Interviewer: The target is an archaeal PqqD family protein, with this sequence: MLIPDDKIPVRLPVKWYFDDNIPNIIIIEYEKKFSKIESFLSKLLKSPTSVKRTLDVMNSRLWFLMDGNNNFSDIIDMMESEFKEDIIPSKQRITTSIMNFIELRLVTLLTKSEELCWSIEPFKIPNS

The starting nanobody, numbered sequentially along its chain, is: QVQLVESGGGLVQSGDSLRLSCTASGRSISTLDLGWYRQAPGKRRELVADITDDGITDYADSVKGRFTISRDNTKDTVYLQMNSLKPEDTAVYYCNAFDFKENKAYWGKGTQVTVSS

Designer: All the structures and binding changes here are computational predictions, not experimental observations.

Interviewer: What happens in the first trial, I56R in the binder's CDR2?

Designer: Predicted binding is essentially unchanged. Like isoleucine, arginine packs against the target's L2, presumably using its hydrocarbon stem. Binder R44 also picks up contact with target E85, to no evident benefit. The starting design remains the parent, the best so far, on which the next substitution is made.

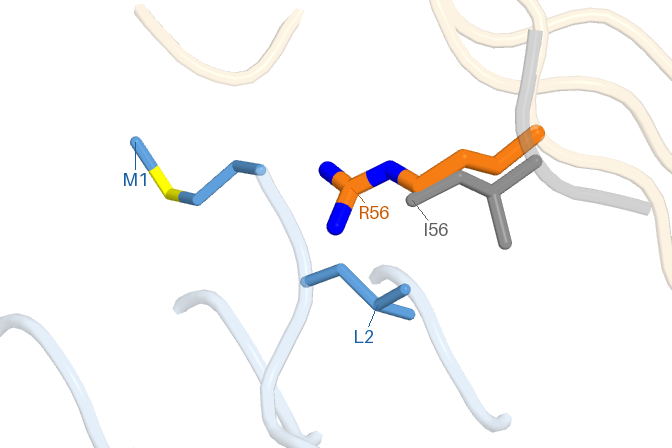
I56R beside target M1 and L2, with the old side chain gray, the new one orange and target residues blue. The close-ups each come from a single predicted structure, whose polar contacts are dashed; the description keeps to bonds found in a majority of the models.

Interviewer: And D33N, in CDR1?

Designer: Predicted affinity decreases sharply. The parent's D33 rests against Q92 on a target helix, while the variant has no reliable pose. Asparagine is similar in size but neutral, so the charge or hydrogen-bonding pattern of aspartate probably matters. D33 stays.

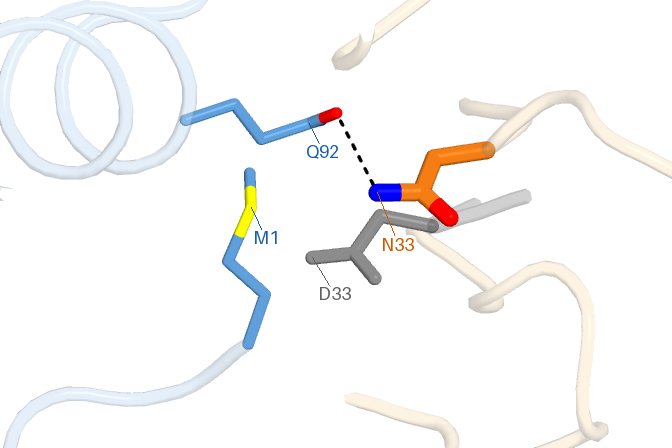
D33N with target M1 and Q92.

Interviewer: What about A105G, in CDR3?

Designer: It ranks far lower and is dropped. Alanine's methyl group touches P89 in a target loop. The variant cannot be placed confidently, perhaps because glycine both removes that packing and loosens the backbone.

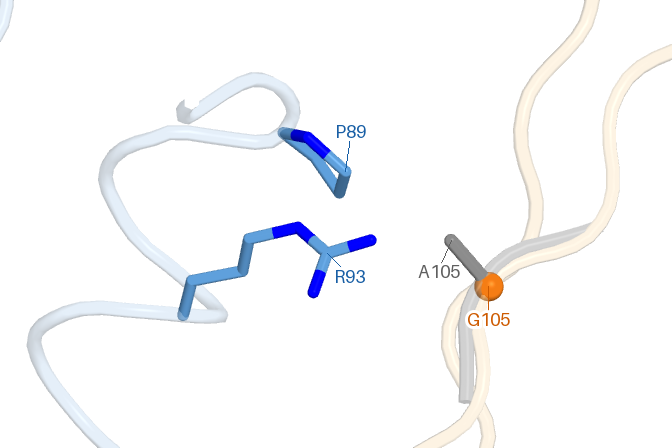
A105G, overlaid on the parent's pose, near target P89 and R93.

Interviewer: How does F98V, also in CDR3, fare?

Designer: Predicted binding is reduced, so F98 stays. Its ring lies across the target's P89, Q92 and R93. Valine is hydrophobic too, but probably too short to cover that surface, though no dependable pose confirms this.

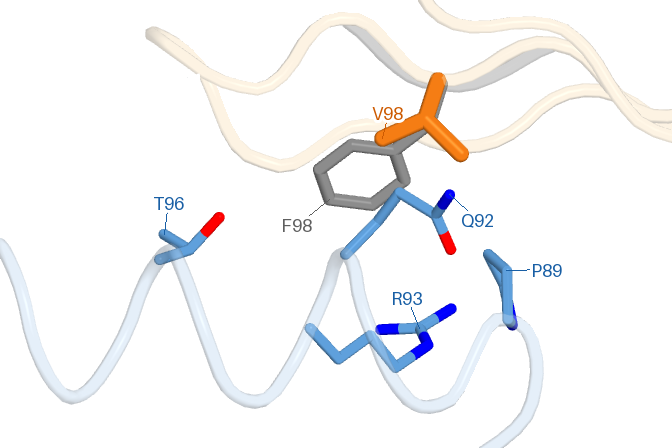
F98V, overlaid on the parent's pose, with target P89, Q92, R93 and T96.

Interviewer: Does F100W, further along that loop, change anything?

Designer: It is expected to be a much weaker binder and is discarded. F100 nestles against target M1, Q92 and T95. The variant's placement is uncertain, but tryptophan's larger ring system may fit that spot poorly.

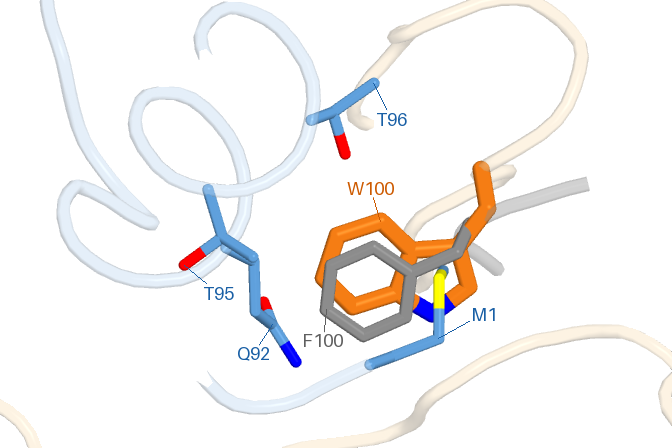
F100W among target M1, Q92, T95 and T96.

Interviewer: What does D50M do in CDR2?

Designer: It ranks far worse. D50 forms a salt bridge with target K91 and a hydrogen bond with Q92. Methionine has neither the charge nor a comparable acceptor, which plausibly explains why no convincing complex emerges. The parent keeps its aspartate.

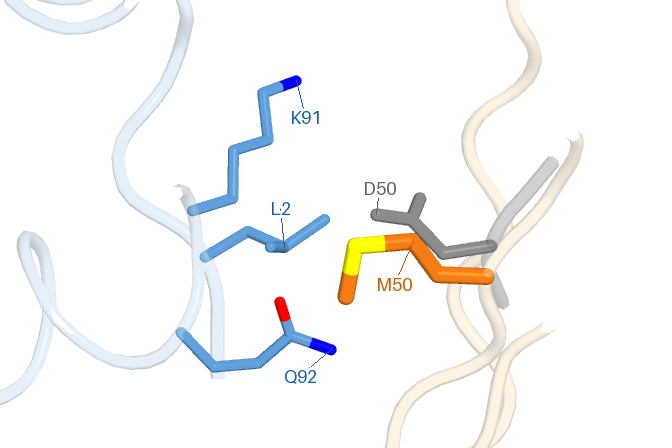
D50M with target L2, K91 and Q92.

Interviewer: And the CDR3 pair N96I/F98Q?

Designer: Predicted affinity falls steeply, and neither is kept. Both original residues touch target P89, with F98 also reaching Q92 and R93. Losing the aromatic ring may hurt, as with valine, but the pose is unresolved and the two effects cannot be separated.

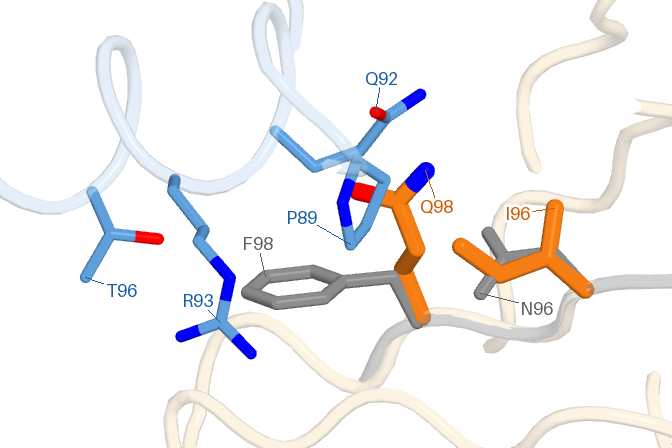
N96I/F98Q, overlaid on the parent's pose, near target P89, Q92, R93 and T96.

Interviewer: What comes of A105R?

Designer: It ranks about level with the parent, which is retained. The pose differs, however: where alanine touches target P89, arginine instead hydrogen-bonds to target N100 and forms a salt bridge with target E103. The tie therefore doesn't show that arginine fits the original arrangement.

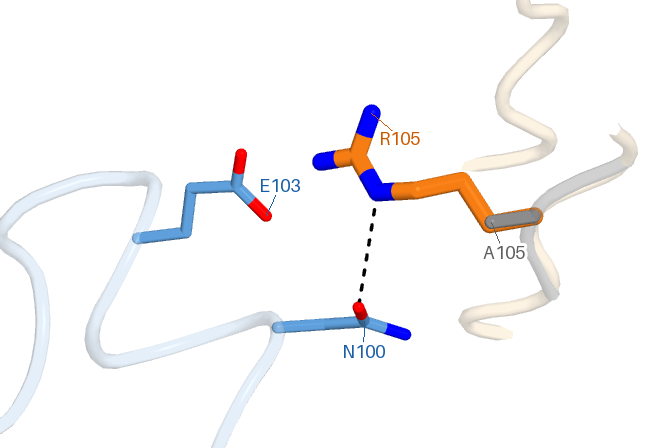
A105R with target N100 and E103, the parent overlaid on the new pose.

Interviewer: How about F98R/N103D, both in CDR3?

Designer: Predicted binding is greatly reduced, and the pair is dropped. In the parent, N103 contacts target T96, and F98 contacts target R93 and its neighbors. Arginine at 98 could repel R93, but with two substitutions and no trustworthy pose, that is conjecture.

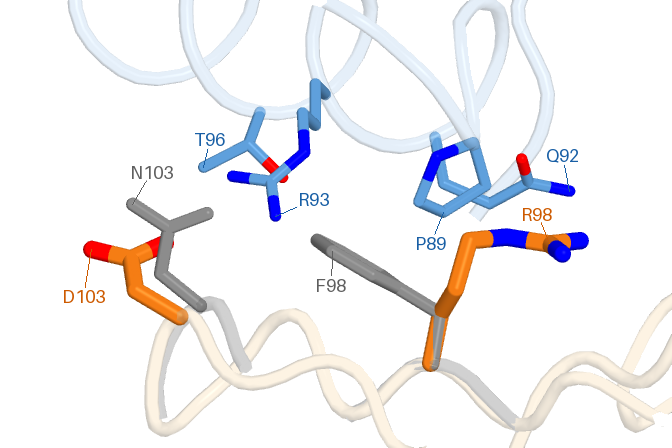
F98R/N103D, overlaid on the parent's pose, with target P89, Q92, R93 and T96.

Interviewer: What is the result for T52V/D53I, in CDR2?

Designer: It ranks far lower, lacks a reliable pose and is set aside. T52 only grazes target L2, and D53 only grazes M1, so these contacts don't explain the loss. The polar side chains might support the loop's shape.

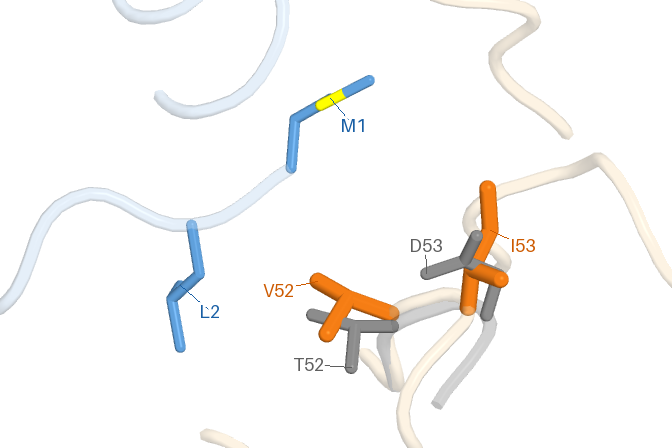
T52V/D53I, overlaid on the parent's pose, beside target M1 and L2.

Interviewer: And F100L?

Designer: Predicted affinity decreases greatly, so F100 stays. Leucine remains hydrophobic but lacks the flat ring that meets target M1, Q92 and T95, and the complex becomes uncertain. With tryptophan also disfavored, the site seems to select for phenylalanine's particular size and shape.

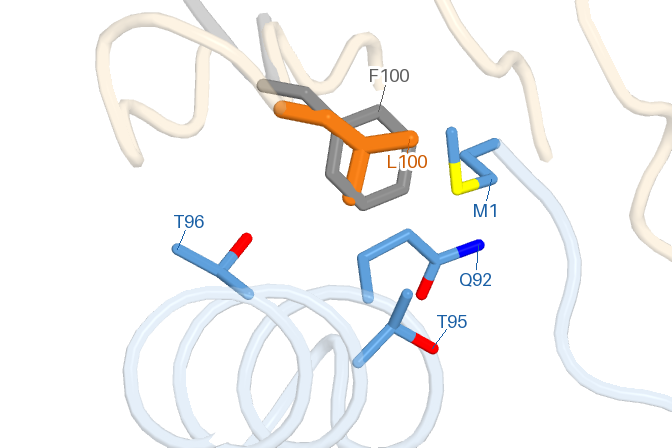
F100L among target M1, Q92, T95 and T96.

Interviewer: Where does I56K land?

Designer: Predicted binding is about the same, and the parent stands. Lysine makes no consistent target contact, whereas isoleucine touches L2. Taken with the arginine result, this suggests that the contact contributes little.

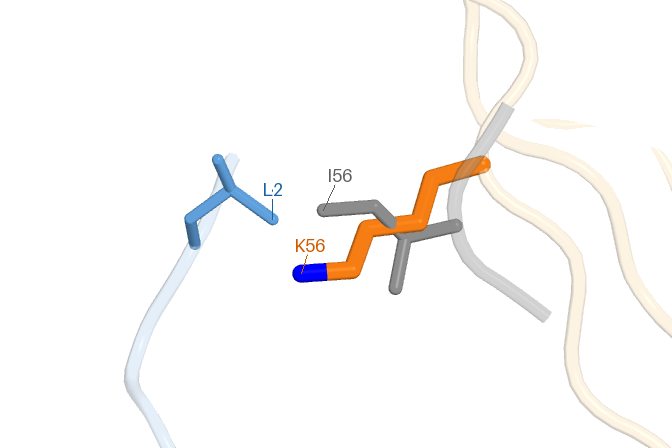
I56K next to target L2.

Interviewer: What about F100Y/N103L?

Designer: This is expected to be a far weaker binder and is not kept. Tyrosine adds a hydroxyl to the ring facing target M1, Q92 and T95, while leucine replaces a polar group beside T96. Either could be responsible, and no firm pose distinguishes them.

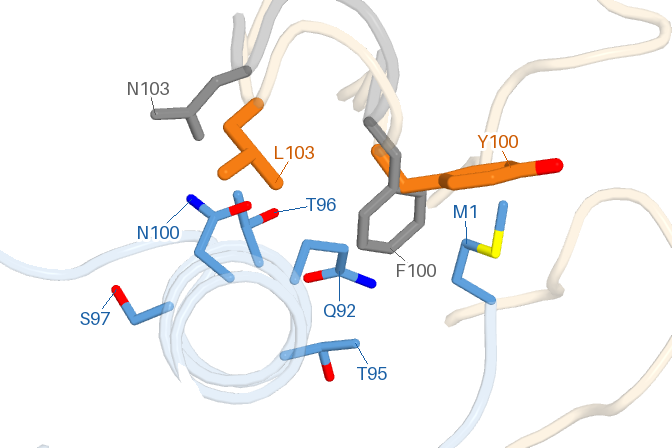
F100Y/N103L, overlaid on the parent's pose, with target M1, Q92, T95 and T96.

Interviewer: How does T52K/I56T turn out?

Designer: It ranks much worse, with no credible placement, so the parent continues. Both original residues border target L2, T52 only lightly. Since position 56 tolerates other replacements, I suspect the long, charged lysine at 52, but neither substitution is tested alone.

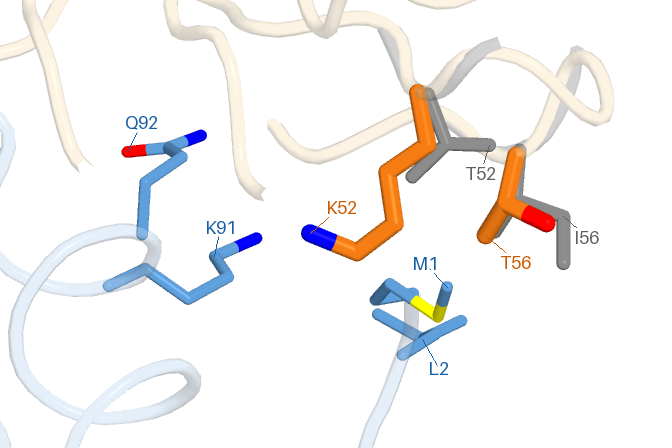
T52K/I56T, overlaid on the parent's pose, near target M1, L2, K91 and Q92.

Interviewer: And D50Y/F98L, spanning CDR2 and CDR3?

Designer: Predicted binding is heavily reduced, and both are discarded. The pair removes the carboxylate that engages target K91 and Q92, along with the ring over P89, Q92 and R93. No clear pose results. Each position is sensitive on its own, so both may contribute.

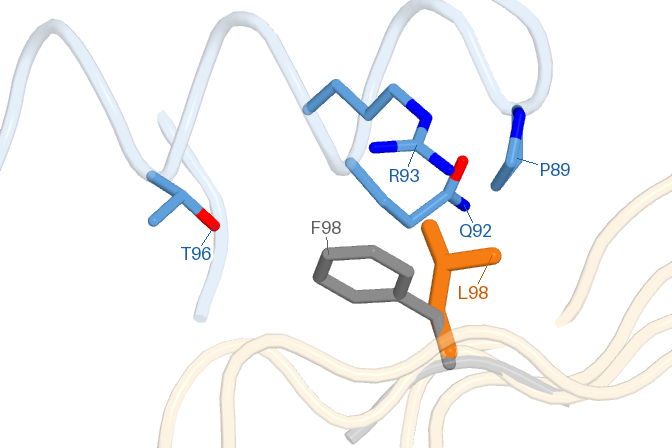
F98L, overlaid on the parent's pose, with target P89, Q92, R93 and T96.

Interviewer: What happens with N96Y/N103D?

Designer: Predicted affinity increases, making this the new parent. Tyrosine keeps asparagine's contact with target P89 and extends to Q92, packing against it and forming a hydrogen bond. D103 touches target T96, as N103 does.

In the binder's framework, Y37 gains a hydrogen bond to the target's S90 backbone, R45 packs against E85, and W107 reaches P89. The larger ring may seat the interface more snugly, but credit belongs to the pair.

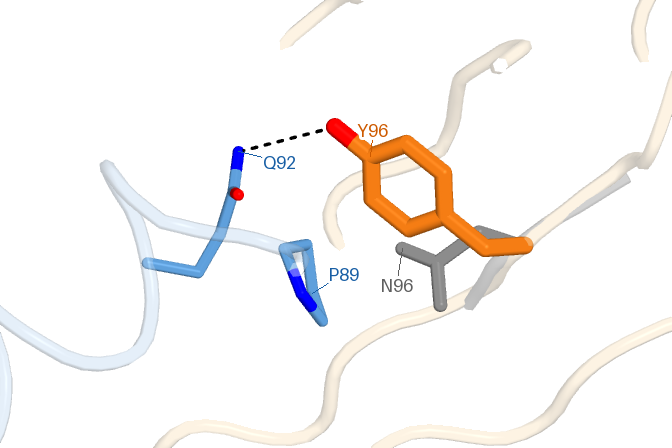
N96Y with target P89 and Q92.

Interviewer: And Y96F on that parent?

Designer: Predicted binding is improved, and this becomes the parent. Phenylalanine still lies against target P89 and Q92 but gives up the hydrogen bond. The ring's packing therefore seems to be what counts; the hydroxyl's bond may not repay the cost of taking it out of water.

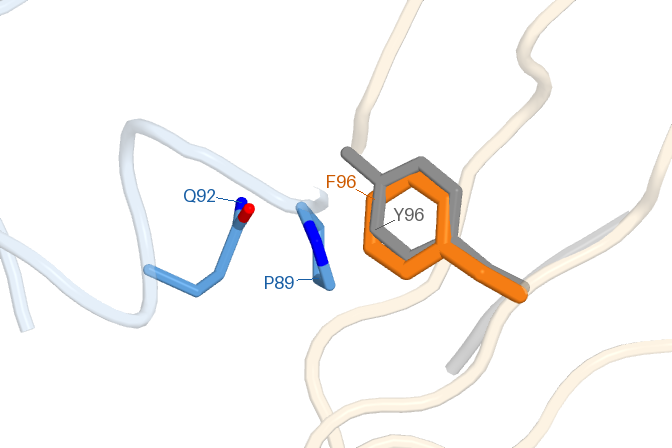
Y96F against target P89 and Q92.

Interviewer: What does D33N/F96R do?

Designer: It ranks far lower and is dropped. In this parent, D33 touches and hydrogen-bonds to target Q92, while F96 covers P89 and Q92. The variant has no dependable pose. D33N alone is already costly in the starting design, so arginine's share is unknown.

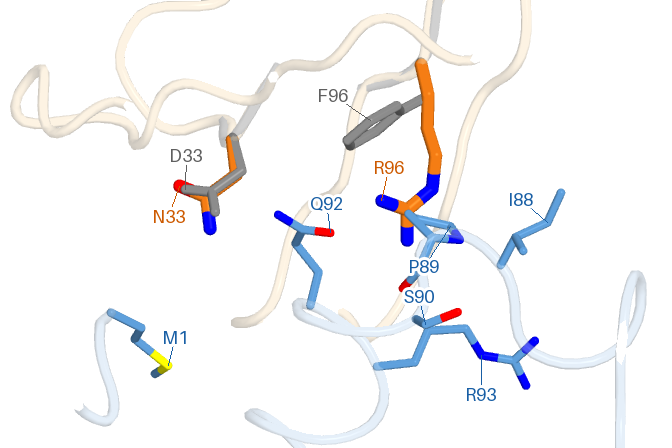
D33N/F96R, overlaid on the parent's pose, with target M1, P89, Q92 and R93.

Interviewer: Which design is best overall?

Designer: The one carrying N96F/N103D relative to the start. It ranks far higher than the starting nanobody, although confidence in its modelled interface is only moderate.

Its sequence is: QVQLVESGGGLVQSGDSLRLSCTASGRSISTLDLGWYRQAPGKRRELVADITDDGITDYADSVKGRFTISRDNTKDTVYLQMNSLKPEDTAVYYCFAFDFKEDKAYWGKGTQVTVSS

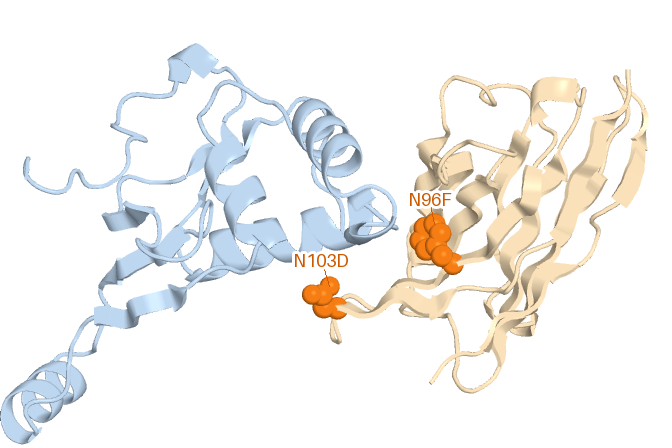
The final complex, with the target pale blue, the binder pale orange and the substituted side chains as orange spheres.

Interviewer: What does this target want from a binder?

Designer: The predictions favor aromatic packing and acidic partners around the target's I88 to T96 stretch, especially P89, K91 and Q92. In CDR3, they favor phenylalanine at 96 against P89 and Q92, at 98 against Q92 and R93, and at 100 against M1, Q92 and T95. A105 adds a small contact with P89. D103 sits by T96, though its own benefit is unproven.

Aspartates are favored at binder 33 and 50, both hydrogen-bonding to target Q92, with D50 and the untested D58 pairing with K91. The framework contacts are also untested: Y37 and W107 cover target I88 and P89, R45 forms a salt bridge with E85, and R44 bonds to the E80 backbone. Binder position 56 looks permissive.

The predictions argue against neutralizing D33 or D50, replacing F98 or F100, putting glycine at 105, or making the paired CDR2 substitutions involving T52. Even a conservative swap can be costly here, and an extra hydrogen bond need not improve predicted binding.